Ribosome modulation factor posed a problem of mixed chemistry. Its helices presented tyrosines and aliphatic side chains, which favor burial, bordered by arginines and carboxylates, which are costly to strip of water unless they find partners. A binder had to cover the first kind of surface while accommodating the second.

Target sequence: MPRQNGLGWDLESLSRAYRQGYAAGYIGMARDRCPYRGDVVVSAWEAGWEDGAITLAEAHKVERVRIA

Starting nanobody, numbered sequentially along the chain: EVQLVESGGGLVQPGGSLRLSCAASGFPSPEMFAAWFRQAPGKEREGVSGIESKDHDRYYADSVKGRFTISSDNAKNTVYLQMNSLRPEDTAVYYCARLMQWWIVNMPYGFRHYWGKGTLVTVSS

Nothing described here was made or assayed, and all structures and binding effects were computed. In the starting model, the binder's Phe33 and Phe37 lay against target Tyr26 and Ile27, its CDR3 reached target Tyr22, and its CDR2 aspartates faced target Arg16 and Arg19. A script chose the edits, all in the binder, and each mutant was compared with the incumbent, the best design up to that point.

## Mutant 1: one edit in each CDR

In p.Pro30Ser/p.Lys54Asp/p.Leu99Tyr, the proline had no lasting partner, the lysine lay against the like-charged target Arg19, and the leucine touched target Tyr22. The edits presumably made the binder far inferior to the incumbent, which stayed. No reliable pose emerged. Any relief of charge repulsion may have been outweighed by a looser CDR1 or crowding at position 99.

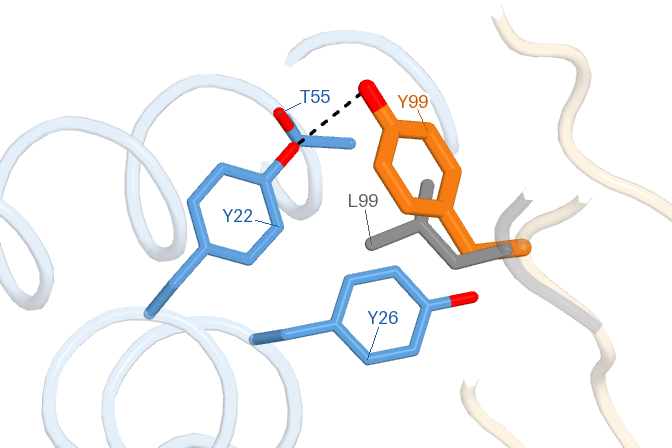
The p.Leu99Tyr edit near target Tyr22, Tyr26 and Thr55, with the old side chain gray, the new one orange and target residues blue. In every panel, a dashed line is a polar contact in that particular model; the description keeps to bonds found in a majority of the models.

## Mutant 2: a ring in CDR3

The edit p.Gln101Phe replaced a glutamine with no persistent target contact. It appeared neutral for predicted binding and was not kept. The pose shifted, the new ring met target Tyr22, and binder Leu99 reached target Tyr26. The added nonpolar contact may only have offset the cost of rearranging.

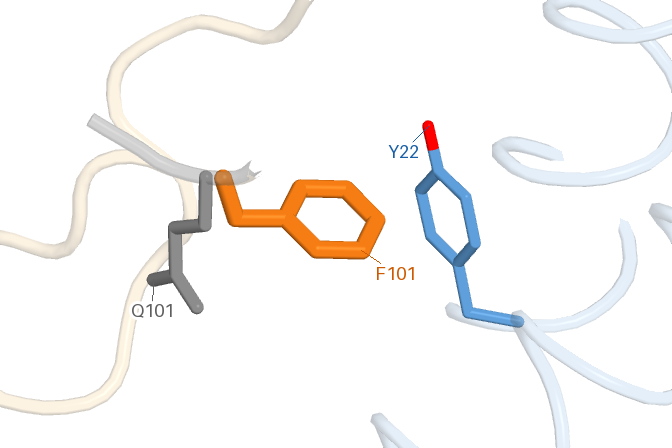
The p.Gln101Phe edit beside target Tyr22.

## Mutant 3: two longer side chains

In p.Asp57Glu/p.Ala97Val, the CDR2 aspartate had formed a salt bridge with target Arg16 and a hydrogen bond with Gln20, while the alanine grazed target Tyr26. For predicted binding, the pair was severely detrimental and was dropped. The complex could not be modelled with confidence. Glutamate's extra methylene might have misplaced the charge, or valine might have lacked room.

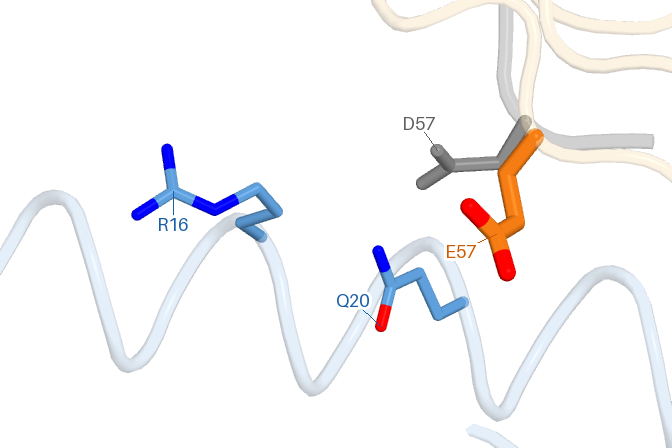
The p.Asp57Glu edit with target Arg16 and Gln20.

## Mutant 4: CDR1 and CDR2

The edits p.Met32Pro/p.Asp57Ser replaced a methionine resting on target Tyr22 and the aspartate paired with target Arg16 and Gln20. They presumably left the binder inferior to the incumbent and were discarded. The pose became uncertain. Serine could not supply a counter-charge and proline restricted the backbone, so either could have been responsible.

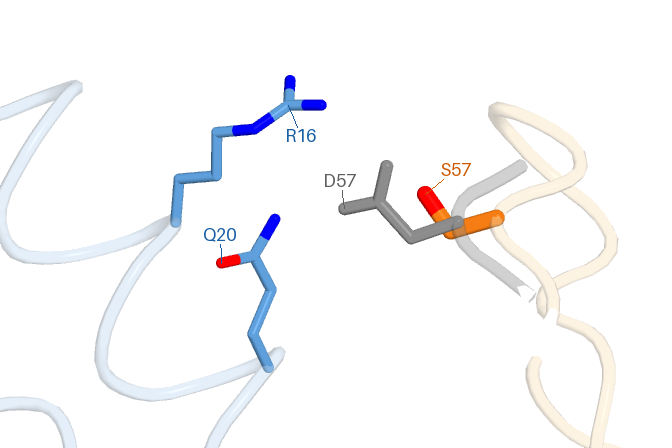
The p.Asp57Ser edit with target Arg16 and Gln20.

## Mutant 5: two phenylalanines and an alanine

In p.Phe33Gln/p.Ala97Leu/p.Phe111His, the first ring had covered target Ala23, Tyr26 and Ile27, the alanine had brushed Tyr26, and the second ring had met Tyr22. The set appeared to compromise predicted binding greatly and was rejected. No dependable placement was found. Polar groups probably suited this nonpolar patch poorly, although the bulkier leucine could also have interfered.

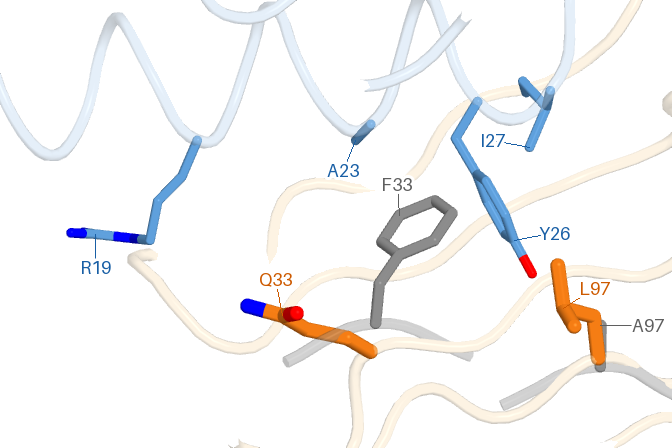
The p.Phe33Gln/p.Ala97Leu edits laid onto the earlier pose, near target Arg19, Ala23, Tyr26 and Ile27.

## Mutant 6: arginines in CDR3

Neither residue replaced in p.Ile104Arg/p.Arg112Ser had a stable contact with the target. The pair was predicted to be beneficial, and this mutant became the incumbent. In a shifted pose, binder Arg104 formed a salt bridge with target Asp51 and lay along Ile54, while binder Ser112 remained unengaged. Arginine plausibly fitted because it offered a charged tip on an aliphatic stem, though the two edits were not separated.

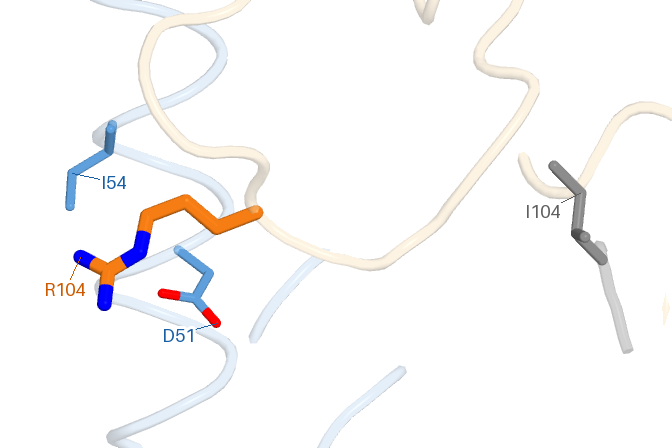
The p.Ile104Arg edit with target Asp51 and Ile54, the old binder laid onto the new pose.

## Mutant 7: an amide in CDR2

Alone, p.Asp57Gln replaced the carboxylate that engaged target Arg16 and Gln20. It presumably made the binder inferior to the incumbent and was not retained. The glutamine touched and hydrogen-bonded to target Gln20, but the salt bridge was gone. Together with the serine and glutamate mutants, this suggested a preference for a negative charge on a short side chain.

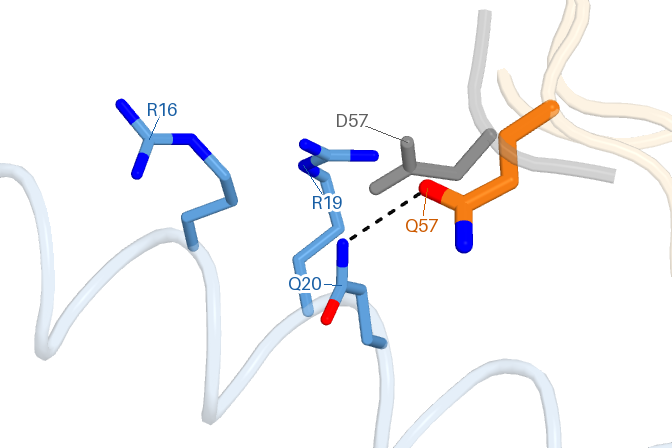
The p.Asp57Gln edit among target Arg16, Arg19 and Gln20.

## Mutant 8: positions in CDR1 and CDR3

The edits p.Glu31Asp/p.Pro108Thr/p.Tyr109Thr changed three residues with no consistent target partner. They appeared to boost predicted binding, and all three were carried forward. The replacements were equally unengaged, so contacts did not explain the gain. An effect on loop conformation was possible.

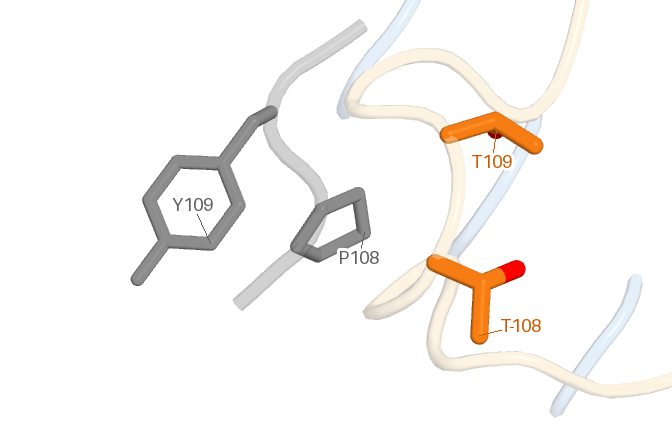
The p.Pro108Thr/p.Tyr109Thr edits, with the old binder laid onto the new pose and no target residue close enough to draw.

## Mutant 9: the base and middle of CDR3

In p.Ala97Pro/p.Trp103Arg, the alanine had skimmed target Tyr26, and the tryptophan had skimmed Tyr18 and Tyr22. The pair was detrimental to modelled binding and was set aside. Both replacements kept these marginal contacts, and the arginine approached target Asp51 without forming a salt bridge. As the pose moved, binder Tyr59 reached target Gln20, and binder Trp102 lost a backbone hydrogen bond to target Tyr18. Either edit may have reshaped the loop.

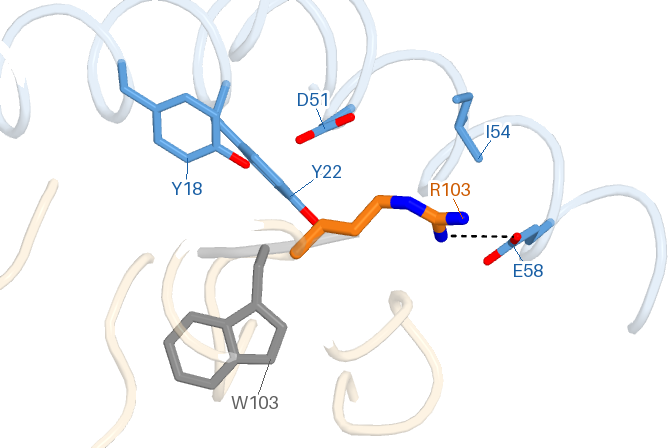
The p.Trp103Arg edit near target Tyr18, Tyr22, Asp51, Ile54 and Glu58.

## Mutant 10: two CDR2 residues

In p.Asp55Asn/p.Tyr59His, the aspartate had bridged target Arg16 and Arg19, and the tyrosine had lain over target Ala23 and Met29. The edits presumably made the binder much inferior to the incumbent, which remained. No trustworthy complex resulted. Losing a charge and shrinking a ring may have weakened polar and nonpolar contacts together.

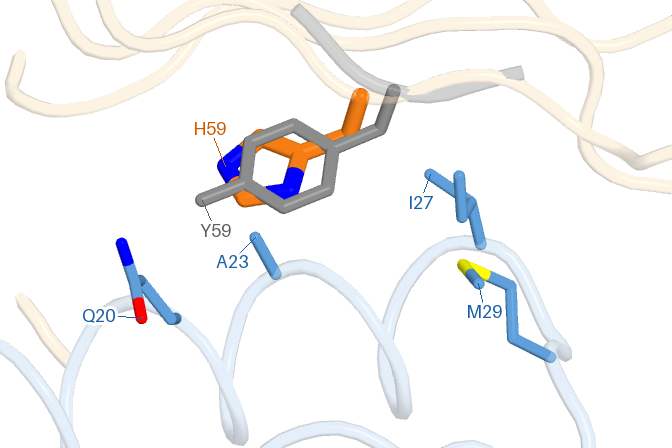
The p.Tyr59His edit with target Gln20, Ala23, Ile27 and Met29.

## Mutant 11: position 101 in a new background

The edit p.Gln101Phe recurred, now replacing a glutamine in glancing contact with target Tyr22. It appeared to compromise predicted binding severely and was dropped. The ring met target Arg19 and Tyr22, and the displaced binder gained contacts with target Gln20 and Thr55. However, binder Trp102 lost target Tyr18 and Ala23, and binder Arg104 lost target Ile54. A once neutral edit apparently now disturbed a CDR3 arrangement that had more to lose.

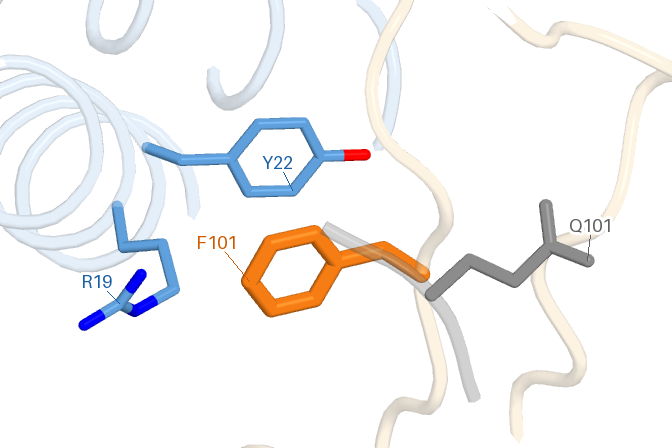
The p.Gln101Phe edit beside target Arg19 and Tyr22.

## Mutant 12: CDR2 and both ends of CDR3

In p.Asp57Ser/p.Leu99Phe/p.His113Asp, the aspartate had paired with target Arg16, the leucine had touched target Tyr22 and Tyr26, and the histidine had touched target Tyr26 and Ala59. The combination was computed to be highly detrimental and was rejected. It gave no credible pose. Removing the charge at position 57 probably contributed, but the other edits could not be judged individually.

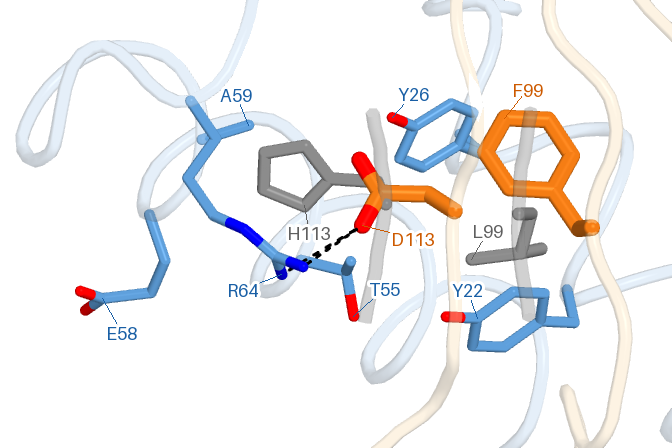
The p.Leu99Phe/p.His113Asp edits near target Tyr22, Tyr26, Thr55, Glu58, Ala59 and Arg64.

## Mutant 13: a ring at position 104

The single edit p.Arg104Phe replaced the arginine that engaged target Asp51 and Ile54. It presumably made the binder far inferior to the incumbent and was discarded. The phenylalanine found no lasting partner, the pose shifted, and binder Trp102 lost target Tyr18 and Ala23. Since isoleucine had also been unengaged here, nonpolar bulk seemed unable to replace the charge pair.

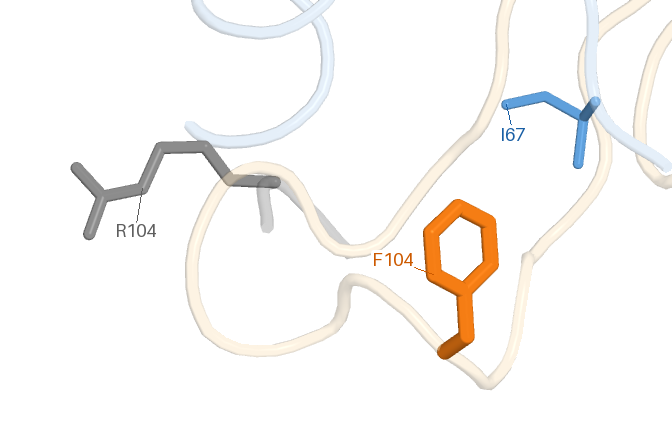
The p.Arg104Phe edit near target Ile67, the old binder laid onto the new pose.

## Mutant 14: a charge reversal

The edit p.Glu52Lys changed a CDR2 glutamate that only brushed target Arg19. It appeared to compromise predicted binding heavily and was not kept. The binder could no longer be placed reliably. A positive charge near target Arg16 and Arg19 was probably repelled, since electrostatic forces act beyond direct contact.

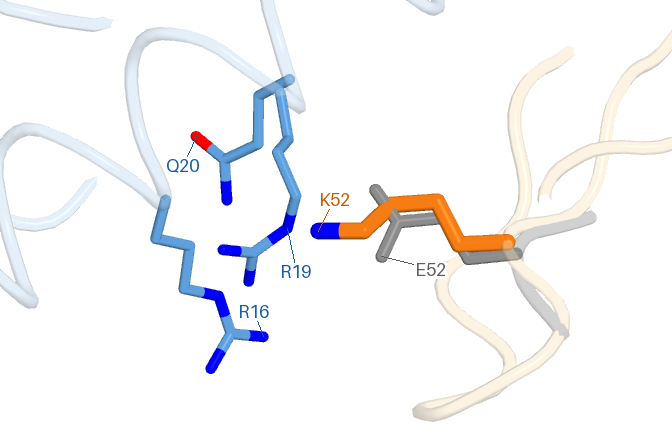
The p.Glu52Lys edit laid onto the earlier pose, near target Arg16, Arg19 and Gln20.

## Mutant 15: three rings in CDR3

In p.Ala97Phe/p.Arg104His/p.Tyr114Trp, the arginine had held target Asp51 and Ile54, while the alanine and tyrosine grazed target Tyr26 and Arg64, respectively. The set was strongly detrimental to predicted binding and was dropped. The pose was unresolved. Histidine, shorter and mostly uncharged, probably could not sustain the salt bridge, and the other rings may have added crowding.

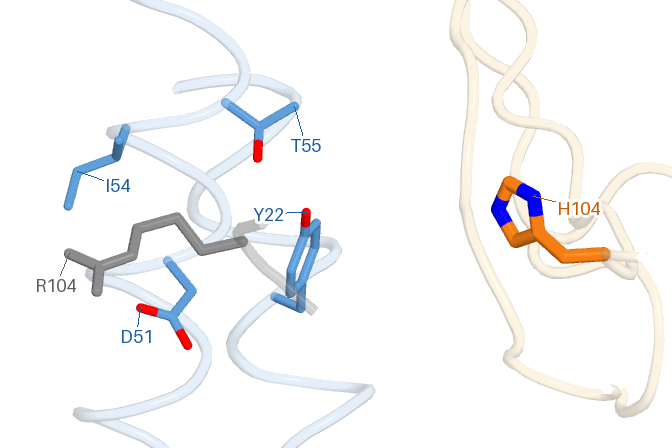
The p.Arg104His edit laid onto the earlier pose, near target Tyr22, Asp51, Ile54 and Thr55.

## Mutant 16: leucine and tryptophan in CDR3

In p.Leu99Phe/p.Trp102Lys, the leucine had rested against target Tyr22 and Tyr26. The tryptophan had covered target Arg19, Tyr22 and Ala23, with its backbone hydrogen-bonded to Tyr18. The edits presumably left the binder far inferior to the incumbent and were rejected. No convincing complex was obtained. Lysine likely traded a broad contact surface for repulsion by target Arg19, and the phenylalanine may have been too bulky.

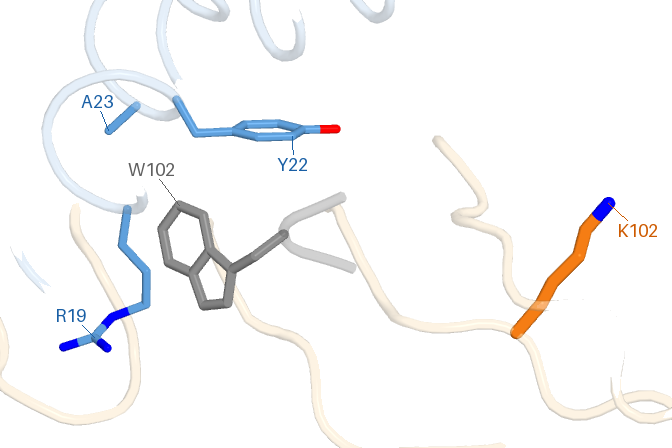
The p.Trp102Lys edit laid onto the earlier pose, with target Arg19, Tyr22 and Ala23.

## Mutant 17: an aliphatic residue at position 101

The edit p.Gln101Leu replaced the glutamine at the fringe of target Tyr22. It appeared to compromise predicted binding greatly and was discarded. Leucine made no stable contact. In the altered pose, binder Ala35 and Tyr59 reached target Tyr26 and Gln20, respectively, but binder Trp102 and Arg104 suffered the same losses as in mutant 11. In this background, a nonpolar residue here seemed to unsettle its neighbors.

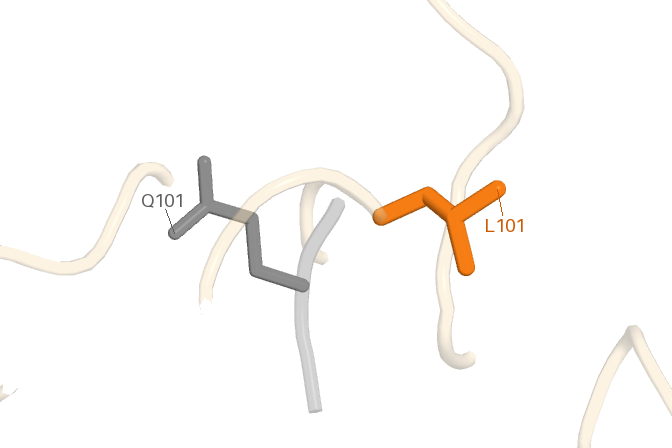
The p.Gln101Leu edit, with no target residue close enough to draw.

## Mutant 18: an acid at position 113

On its own, p.His113Asp replaced the histidine lying against target Tyr26 and Ala59. It was predicted to be beneficial and gave a new incumbent. The aspartate stayed against target Tyr26, hydrogen-bonded to it, and formed a salt bridge with target Arg66. These polar partners probably repaid the cost of desolvating a carboxylate. Binder Trp102 lost its hydrogen bond to target Tyr18, which therefore seemed dispensable. The loss predicted for mutant 12 now pointed to its other two edits.

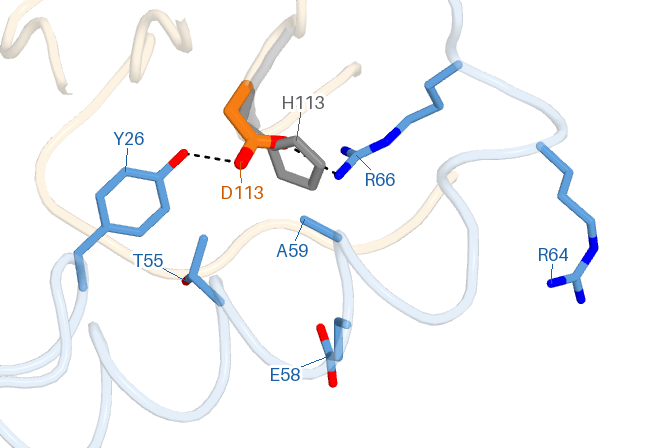
The p.His113Asp edit with target Tyr26, Thr55, Glu58, Ala59, Arg64 and Arg66.

## What the site favored

The best design overall was mutant 18, carrying p.Glu31Asp/p.Ile104Arg/p.Pro108Thr/p.Tyr109Thr/p.Arg112Ser/p.His113Asp. It was predicted to bind far better than the starting nanobody, with moderate confidence in the modelled interface.

Final sequence: EVQLVESGGGLVQPGGSLRLSCAASGFPSPDMFAAWFRQAPGKEREGVSGIESKDHDRYYADSVKGRFTISSDNAKNTVYLQMNSLRPEDTAVYYCARLMQWWRVNMTTGFSDYWGKGTLVTVSS

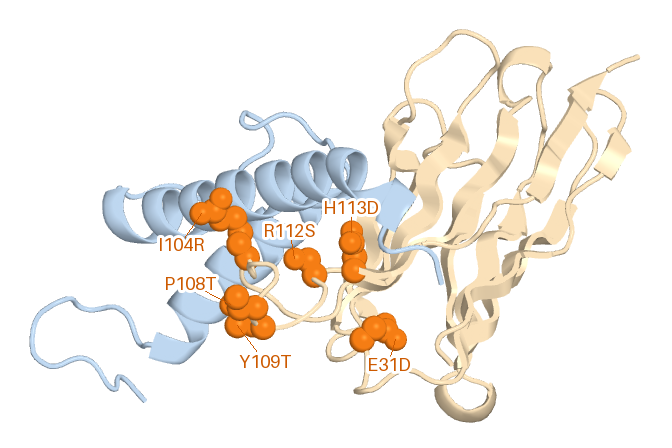
The final complex, with the target pale blue, the binder pale orange and side chains that differ from the start as orange spheres.

The predictions favored a nonpolar center ringed by matched charges. Binder Phe33, Phe37, Tyr59, Leu99 and Trp102 covered target Tyr22, Ala23, Tyr26 and Ile27, while binder Trp115 met target Leu56 and Ala59. None of these binder residues was edited alone, so their individual contributions remained uncertain.

At the rim, single edits supported aspartate at binder position 57 for target Arg16, arginine at 104 for target Asp51 and Ile54, and aspartate at 113 for target Tyr26 and Arg66. The framework's Arg45 and Asp62 added salt bridges to target Glu63 and Arg33, respectively, but were never varied.

The predictions argued against positive charge near target Arg16 and Arg19, neutral residues at binder positions 57 and 104, and nonpolar replacements for Gln101 in the later designs. More tentatively, because these edits came only in combinations, they favored keeping the central aromatics, a small alanine at binder position 97, and leucine rather than a ring at 99.